The target is a putative pre-16S rRNA nuclease from Gammaproteobacteria: MSNRPVPQIKPNQTYLGFDFGTKRIGVSIGQTITFTAKPLGNVKAVEGIPNWQTLDDYVQEWQPDGFVVGMPLNMDGSVSEMSQRANKFANRLHGRFGKPSFNQDERLSTRDARDRLENDPRYEQWKKHPVDSLAAVIILEDWFNLHRQEQSD

The starting binder is a nanobody of 120 residues: QVQLQESGGGLVQPGGSLRLSCAASGSTLFINAMGWYRQDPGKGRELVALIDYDGFTRYAGSVKGRFTISRDNAKNTVYLEMSSLKPEDTAVYYCNAAAYDEDGDYEKFWGQGTQVTVSS

Modelled complex:
Amino acid sequence: MSNRPVPQIKPNQTYLGFDFGTKRIGVSIGQTITFTAKPLGNVKAVEGIPNWQTLDDYVQEWQPDGFVVGMPLNMDGSVSEMSQRANKFANRLHGRFGKPSFNQDERLSTRDARDRLENDPRYEQWKKHPVDSLAAVIILEDWFNLHRQEQSD
Amino acid sequence: QVQLQESGGGLVQPGGSLRLSCAASGSTLFINAMGWYRQDPGKGRELVALIDYDGFTRYAGSVKGRFTISRDNAKNTVYLEMSSLKPEDTAVYYCNAAAYDEDGDYEKFWGQGTQVTVSS
Repeated sequence: MSNRPVPQIKPNQTYLGFDFGTKRIGVSIGQTITFTAKPLGNVKAVEGIPNWQTLDDYVQEWQPDGFVVGMPLNMDGSVSEMSQRANKFANRLHGRFGKPSFNQDERLSTRDARDRLENDPRYEQWKKHPVDSLAAVIILEDWFNLHRQEQSD
Repeated sequence: QVQLQESGGGLVQPGGSLRLSCAASGSTLFINAMGWYRQDPGKGRELVALIDYDGFTRYAGSVKGRFTISRDNAKNTVYLEMSSLKPEDTAVYYCNAAAYDEDGDYEKFWGQGTQVTVSS
């Protein structure tokens, strides 16, 4: 987190959010007009290496301006093996697509992600989407909330 | 396993209008995204318009403001209202759907295409 530049969020931008996993990666999409996100789908992975064709399709179809990847740090803030893999994934997104890639510290969430989703008024229309993609909504909306506040300072 | 049935193509004069429809059937998969691509002979397919289950849309720059995509989720049907048609819009138009399997894995399905010809 401290090694990445602070994001400069602009109006009318589109971002993809990611809930990284070694077998499956959840994807969300969001816009800075509303600072809201919604589920988009999953990407298969093998040992944390995504199916790049599926990611190419998402990027071609939705034309994001940047990426946000959740970072499952240990609760004391130290790097876990999963957070290292998530960081590698974030770097690969930047390298492949030439768009900025940002980390979202998942410890900054103050509530159980499941409880937040189930209490969201949008949940009834979302529950047909994959669970990992719903988790990616939380990641991206938390990132929006954090950085819209920093921008307005 | 998702079957896509297109309709609404044809011949129109420049400045005319057409409405394309595409209904998805034959599967219980959740169909998240539906849309339209078009193809000139000897060229690749290009995205025309895309709409997901939640109503999020994307248009190619060349059709923005002239075409409108909409969707009926209950019928798994997508519509493309094409207005102010130009000869450059002449192409085979393909319906596309992206569905999730039970693991949430992404798969795309294609219709057989419908011809749109804009000619005076």

Residues are numbered sequentially along each chain, not by an antibody scheme. The site on the target combines a helical stretch from Thr54 to Trp62, strand residues including Arg24, Lys38 and Leu40 to Lys44, and a loop carrying Lys128, His129 and Pro130. All structures and changes in binding described here come from computation, not experiment.

Each candidate is made from the template, the best design so far, and compared with it. The first template is the starting nanobody, which has no reliable modelled position on the target.

The first candidate carries F30N in CDR1, and predicted affinity falls. A large aromatic side chain becomes a small polar amide, but neither version settles into a trustworthy pose, so contacts cannot explain the loss.

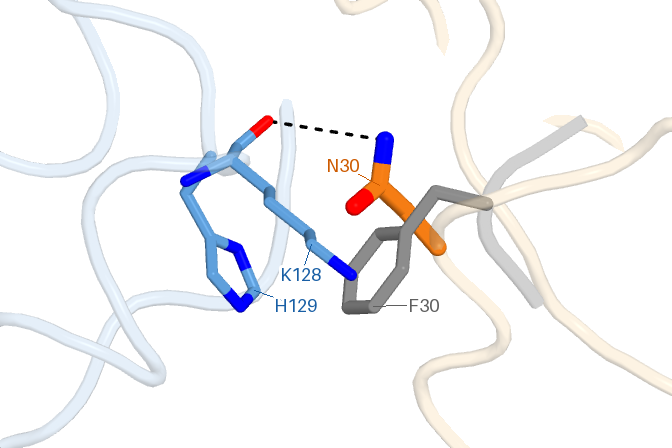
F30N is shown near target Lys128 and His129, with the old side chain gray, the new one orange and target residues blue. Dashes in these pictures mark polar contacts in a single prediction; a bond that most other predictions lack is treated as absent in the text.

Pairing D52Q in CDR2 with Y106H in CDR3 gives a candidate that ranks worse. One edit removes a negative charge and the other shrinks an aromatic ring. The pose remains uncertain, and their effects cannot be separated.

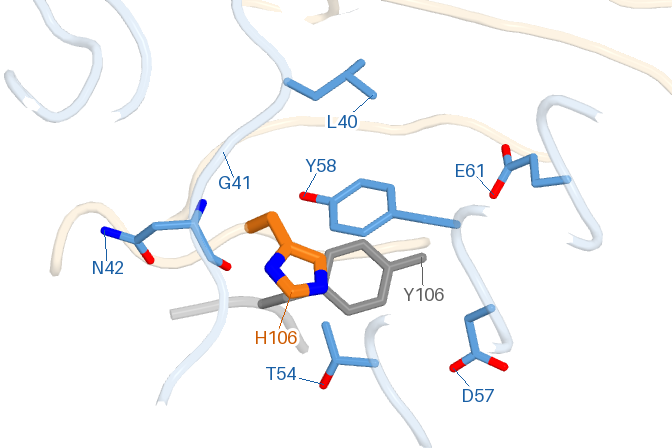
Y106H is shown with target Asn42, Thr54, Tyr58 and their neighbours.

D52Y in CDR2 and D103E in CDR3 are together predicted to be harmful. The first swaps a carboxylate for a bulky ring, while the second lengthens an acidic side chain by one carbon. Again there is no dependable interface to interpret.

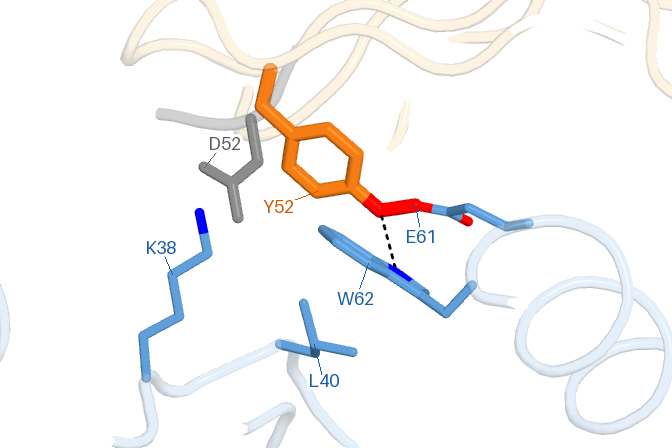
D52Y appears with target Lys38, Leu40, Glu61 and Trp62.

With F56I in CDR2, the nanobody is expected to be a weaker binder. Isoleucine keeps the position hydrophobic but replaces a flat ring with a branched chain. Shape may matter here, though the placement is too uncertain to show how.

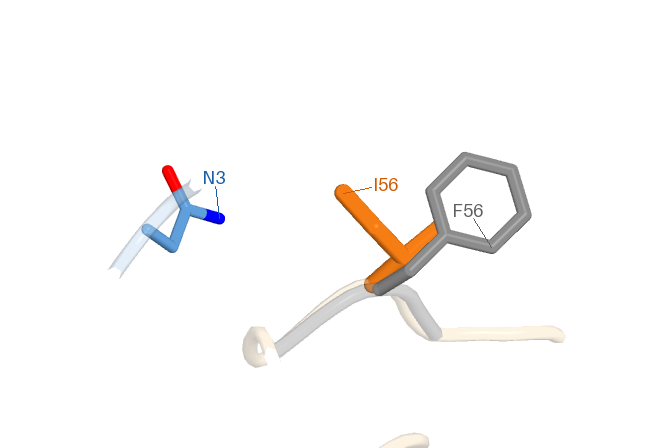
F56I is drawn near target Asn3, with the old binder laid onto the new pose.

The next candidate makes the CDR3 edit Y106D, and predicted affinity rises. A credible pose now emerges, in which binder Asp106 forms a hydrogen bond to Tyr58 on the target helix. A carboxylate is a good acceptor for a tyrosine hydroxyl, and the short side chain may fit where a ring does not. This candidate becomes the template.

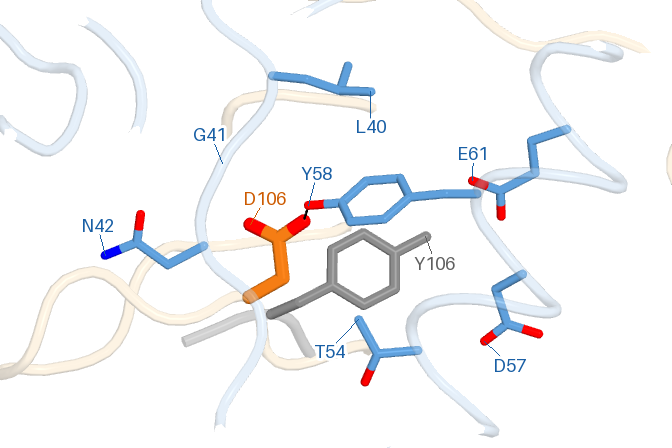
Y106D is shown among target residues including Asn42, Thr54 and Tyr58.

When G55D in CDR2 is combined with G104D in CDR3, the predicted effect is negative. In the template, binder Gly55 has no consistent partner, and Gly104 only grazes target Asn42 and Pro130. With both replaced, the pose becomes uncertain again. Lost backbone freedom or added charge could be responsible, at either position.

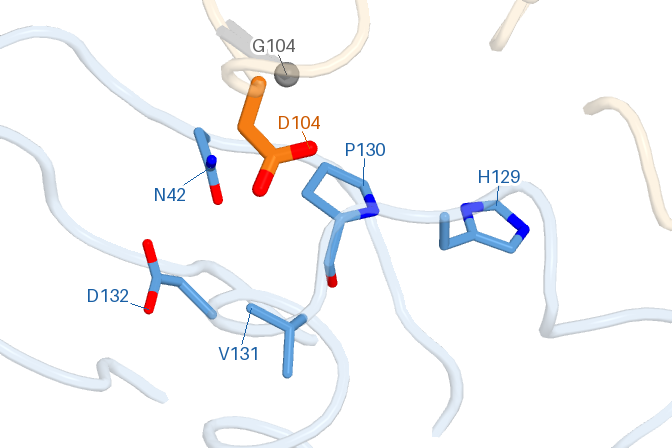
G104D is overlaid on the earlier design's pose, near target Asn42, Pro130 and Asp132.

R58S in CDR2 and D103W in CDR3 produce a candidate that ranks better. Binder Ser58 keeps the arginine's hydrogen bond to the backbone of target Glu61 and its contact with Trp62. It no longer rests against target Gln63, which gains a hydrogen bond from the backbone of binder Tyr59.

At binder position 103, a salt bridge to target Arg24 gives way to a tryptophan lying against Arg24 and Lys44, with a backbone hydrogen bond to Asn42. Long basic side chains make good surfaces for an indole ring, but either edit could account for the gain. Both enter the template.

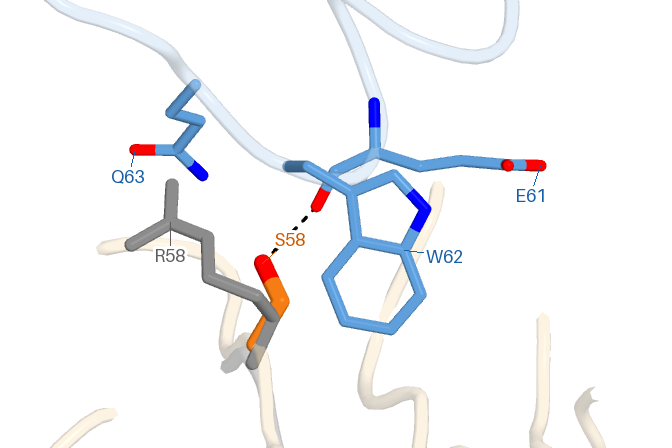
R58S is shown beside target Glu61, Trp62 and Gln63.

Two CDR3 edits, the reversion W103D and K108R, are jointly predicted to be helpful. The restored binder Asp103 only brushes target Arg24 and Asn42, while binder Arg108 keeps the lysine's salt bridge to target Glu61. Elsewhere, binder Asp105 gains a salt bridge to target Arg24, binder Asp106 forms a hydrogen bond between its backbone and that of target Asn42, and framework Leu47 meets target Gln60.

Arginine can engage a carboxylate through two nitrogens, and the loop may also sit better without the tryptophan, but neither explanation is isolated. The template now differs from the start by R58S, Y106D and K108R.

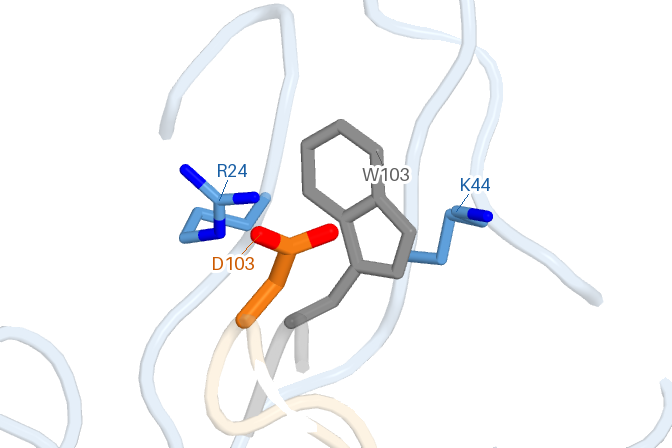
W103D appears with target Arg24 and Lys44.

With D54F in CDR2 and G104D in CDR3, predicted affinity falls sharply. Binder Asp54 forms a salt bridge to target Lys38, whereas phenylalanine spreads across target Lys38, Pro39, Gln125, Trp126 and His129. Binder Asp104 turns the glycine's light touch into packing against target Pro130 and a backbone hydrogen bond to Asn42.

Target His129 gains contacts with binder Phe30 and Asn32 but loses its hydrogen bond to binder Tyr100, and binder Leu47 leaves target Gln60. The new packing apparently cannot repay what is lost, so a busier interface need not be a better one.

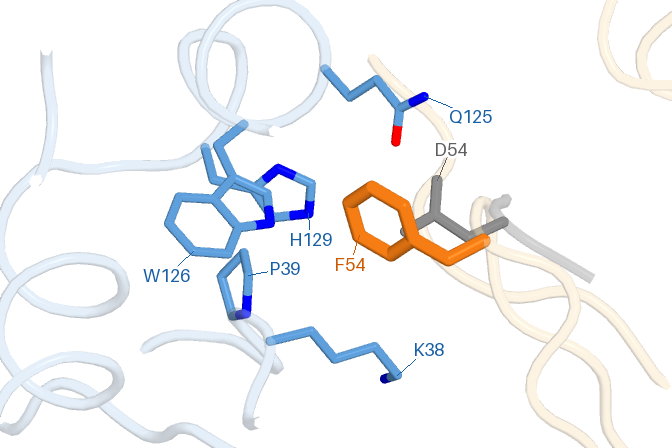
D54F is shown with target Lys38, Pro39, Gln125, Trp126 and His129.

A candidate combining N32Y in CDR1 with D54F ranks far worse. In the template, binder Asn32 hydrogen-bonds to the backbone of target Leu40, close to where binder Asp54 pairs with target Lys38. With rings in place of both short polar side chains, no reliable pose remains, perhaps because two neighbouring anchors go at once.

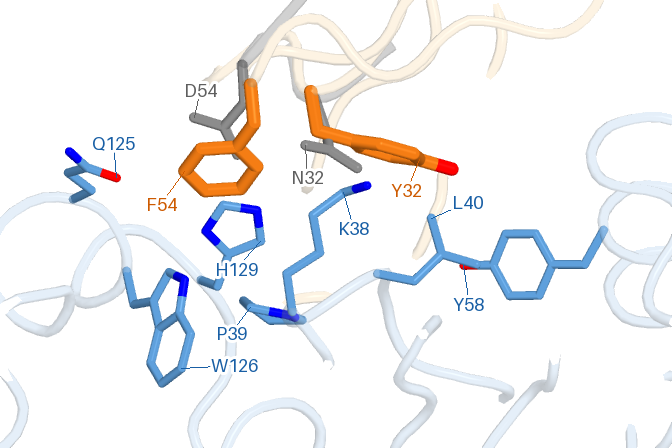
D54F and N32Y are drawn with target residues including Lys38, Leu40, Tyr58 and His129.

N32Y alone also has a negative predicted effect, though a smaller one than the pair. The tyrosine gives up the hydrogen bond and merely skims target Leu40, Tyr58 and His129. Binder Tyr100 picks up a bond to the target Leu40 backbone and binder Phe30 reaches target His129, but binder Asp106 loses its backbone bond to target Asn42 and its packing against Tyr58. Extra bulk in CDR1 seems to disturb the seating of CDR3.

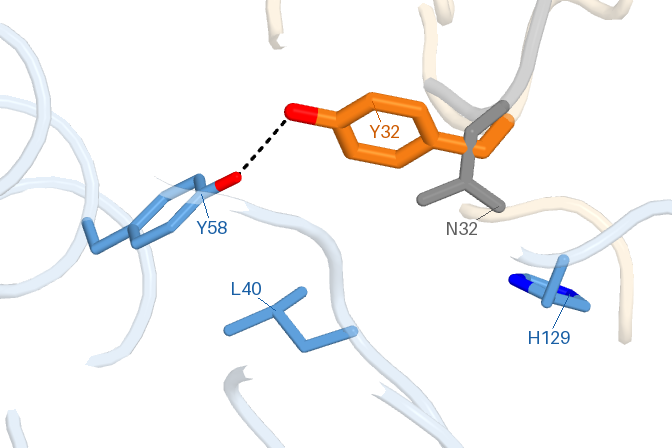
N32Y appears beside target Leu40, Tyr58 and His129.

D54F together with the reversion S58R, both in CDR2, is expected to give a weaker binder. Binder Phe54 again trades the salt bridge for packing around target Lys38, Gln125, Trp126 and His129. Binder Arg58 reaches further than serine, adding the backbone of target Gln60 and contact with Gln63.

Meanwhile binder Phe30 shifts from target Lys128 to His129 and Pro130, and framework Tyr37 and Leu47 lose their respective contacts with target Glu61 and Gln60. Every candidate containing D54F has fallen behind, which suggests that the charge pair matters, although this edit is never made alone.

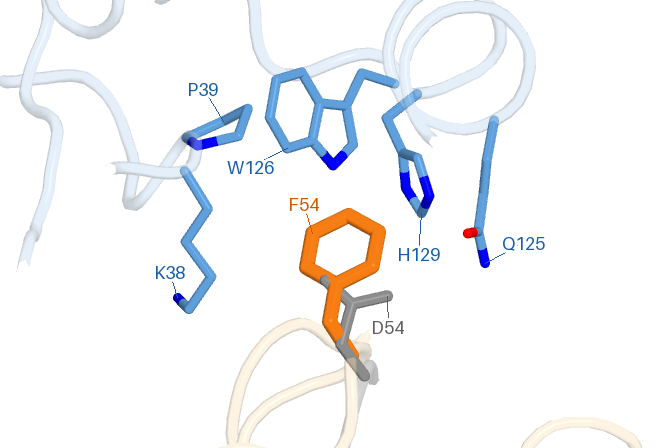
D54F is drawn with target Lys38, Trp126, His129 and nearby residues.

The single CDR3 edit R108Y is predicted to be very harmful. Tyrosine cannot reproduce the salt bridge from binder Arg108 to target Glu61, and the nanobody no longer takes up a well-defined position. Since lysine and arginine both make that bridge, positive charge is probably what this position needs.

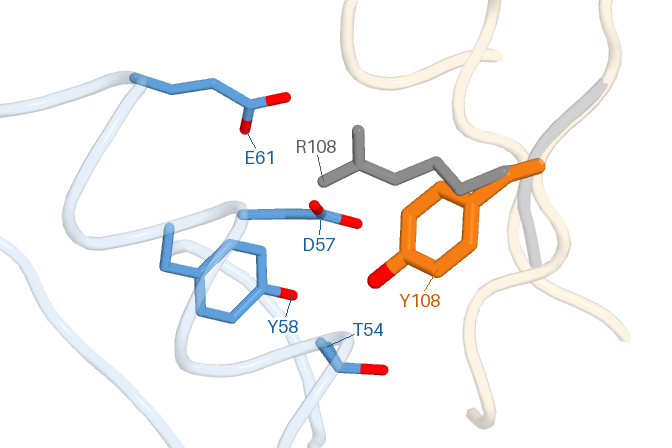
R108Y is overlaid on the earlier design's pose, near target Thr54, Asp57, Tyr58 and Glu61.

G55D on its own leaves predicted affinity about unchanged. Neither glycine nor aspartate at this CDR2 position holds a lasting contact, and new packing of binder Phe30 and Tyr53 against target His129 brings no clear benefit. The template keeps its glycine. This tolerance points to G104D as the likelier problem in the earlier double glycine replacement, though that was made on a different template.

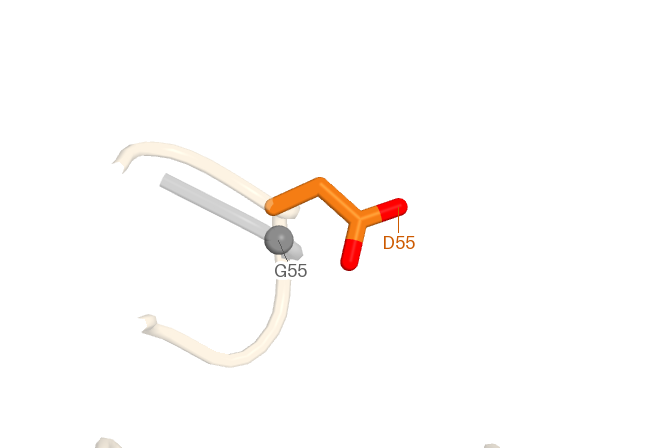
G55D is shown with no target residue close enough to draw.

S58R in CDR2 with Y100I in CDR3 ranks worse. Binder Tyr100 lies against target Gly41, His129 and Pro130 and hydrogen-bonds to His129. Isoleucine, smaller and without a hydroxyl, keeps only the packing against that histidine. Binder Arg58 retains the serine's contacts and adds target Gln63, while binder Phe56 loses touch with target Ile29. Losing the tyrosine is a plausible cause, but the arginine may contribute too.

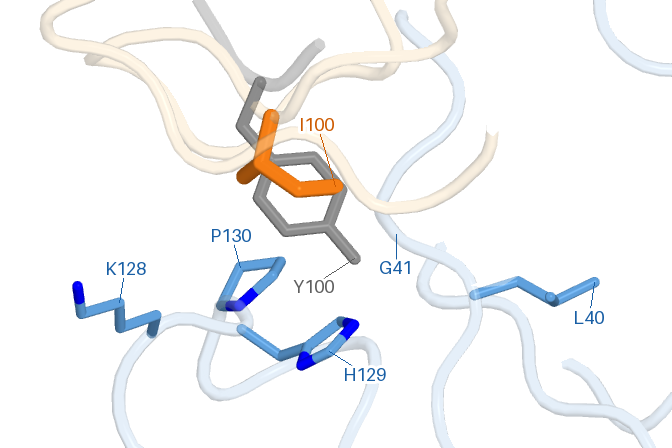
Y100I is shown with target Leu40, Gly41, Lys128, His129 and Pro130.

For F30L in CDR1 plus D105E in CDR3, the predicted effect is negative. Binder Leu30 rests against target Lys128 as the phenylalanine does. Binder Glu105 stays against target Lys44 but lacks the aspartate's salt bridge to Arg24. Next door, binder Asp106 loses its backbone bond to target Asn42 and its contact with Thr54. The longer acid may push the loop out of register despite its unchanged charge, although a cost from F30L cannot be excluded.

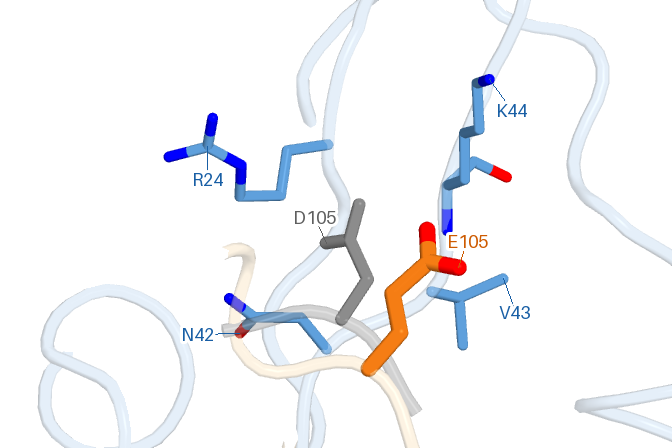
D105E appears with target Arg24, Asn42, Val43 and Lys44.

The best design overall is the template carrying R58S, Y106D and K108R. It is expected to be a far stronger binder than the starting nanobody, and its interface is modelled with moderate confidence.

Its sequence is: QVQLQESGGGLVQPGGSLRLSCAASGSTLFINAMGWYRQDPGKGRELVALIDYDGFTSYAGSVKGRFTISRDNAKNTVYLEMSSLKPEDTAVYYCNAAAYDEDGDDERFWGQGTQVTVSS

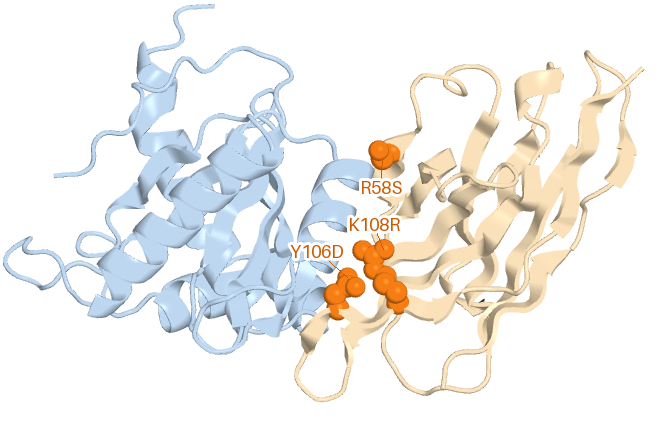
The whole final complex shows the target in pale blue and the binder in pale orange, with side chains that differ from the start as orange spheres.

Against this target, the predictions favor a binder that answers each charged patch with a side chain of suitable length. Along the target helix, that means a basic residue at binder position 108 for target Glu61, and a short acid at binder position 106, which bonds to target Tyr58 while its backbone pairs with target Asn42. Y106D is the only gain traced to a single edit, since Arg108 and Ser58 each arrive with a partner. Binder Ser58, Tyr37, Leu47 and Leu50 complete this face through hydrogen bonds and hydrophobic packing.

Along the target strands, the modelled interface favors aspartates at binder positions 52 and 54 for target Lys38, and at 105 for target Arg24. It also uses a compact amide at binder position 32 for the target Leu40 backbone. Aromatic rings suit binder position 56, against target Ile29 and Trp62, and positions 30 and 100, against the target loop from Lys128 to Pro130. Several of these preferences rest on contacts and paired edits, so they remain tentative.

The predictions argue against a ring at binder position 32 or 108 and, less directly, against trading the salt bridge at 54 for packing, replacing Gly104 with aspartate or lengthening Asp105. Aspartate at position 55 is predicted to be harmless, but where a binder residue already makes a well-placed salt bridge or hydrogen bond, the predictions favor keeping it over adding bulk.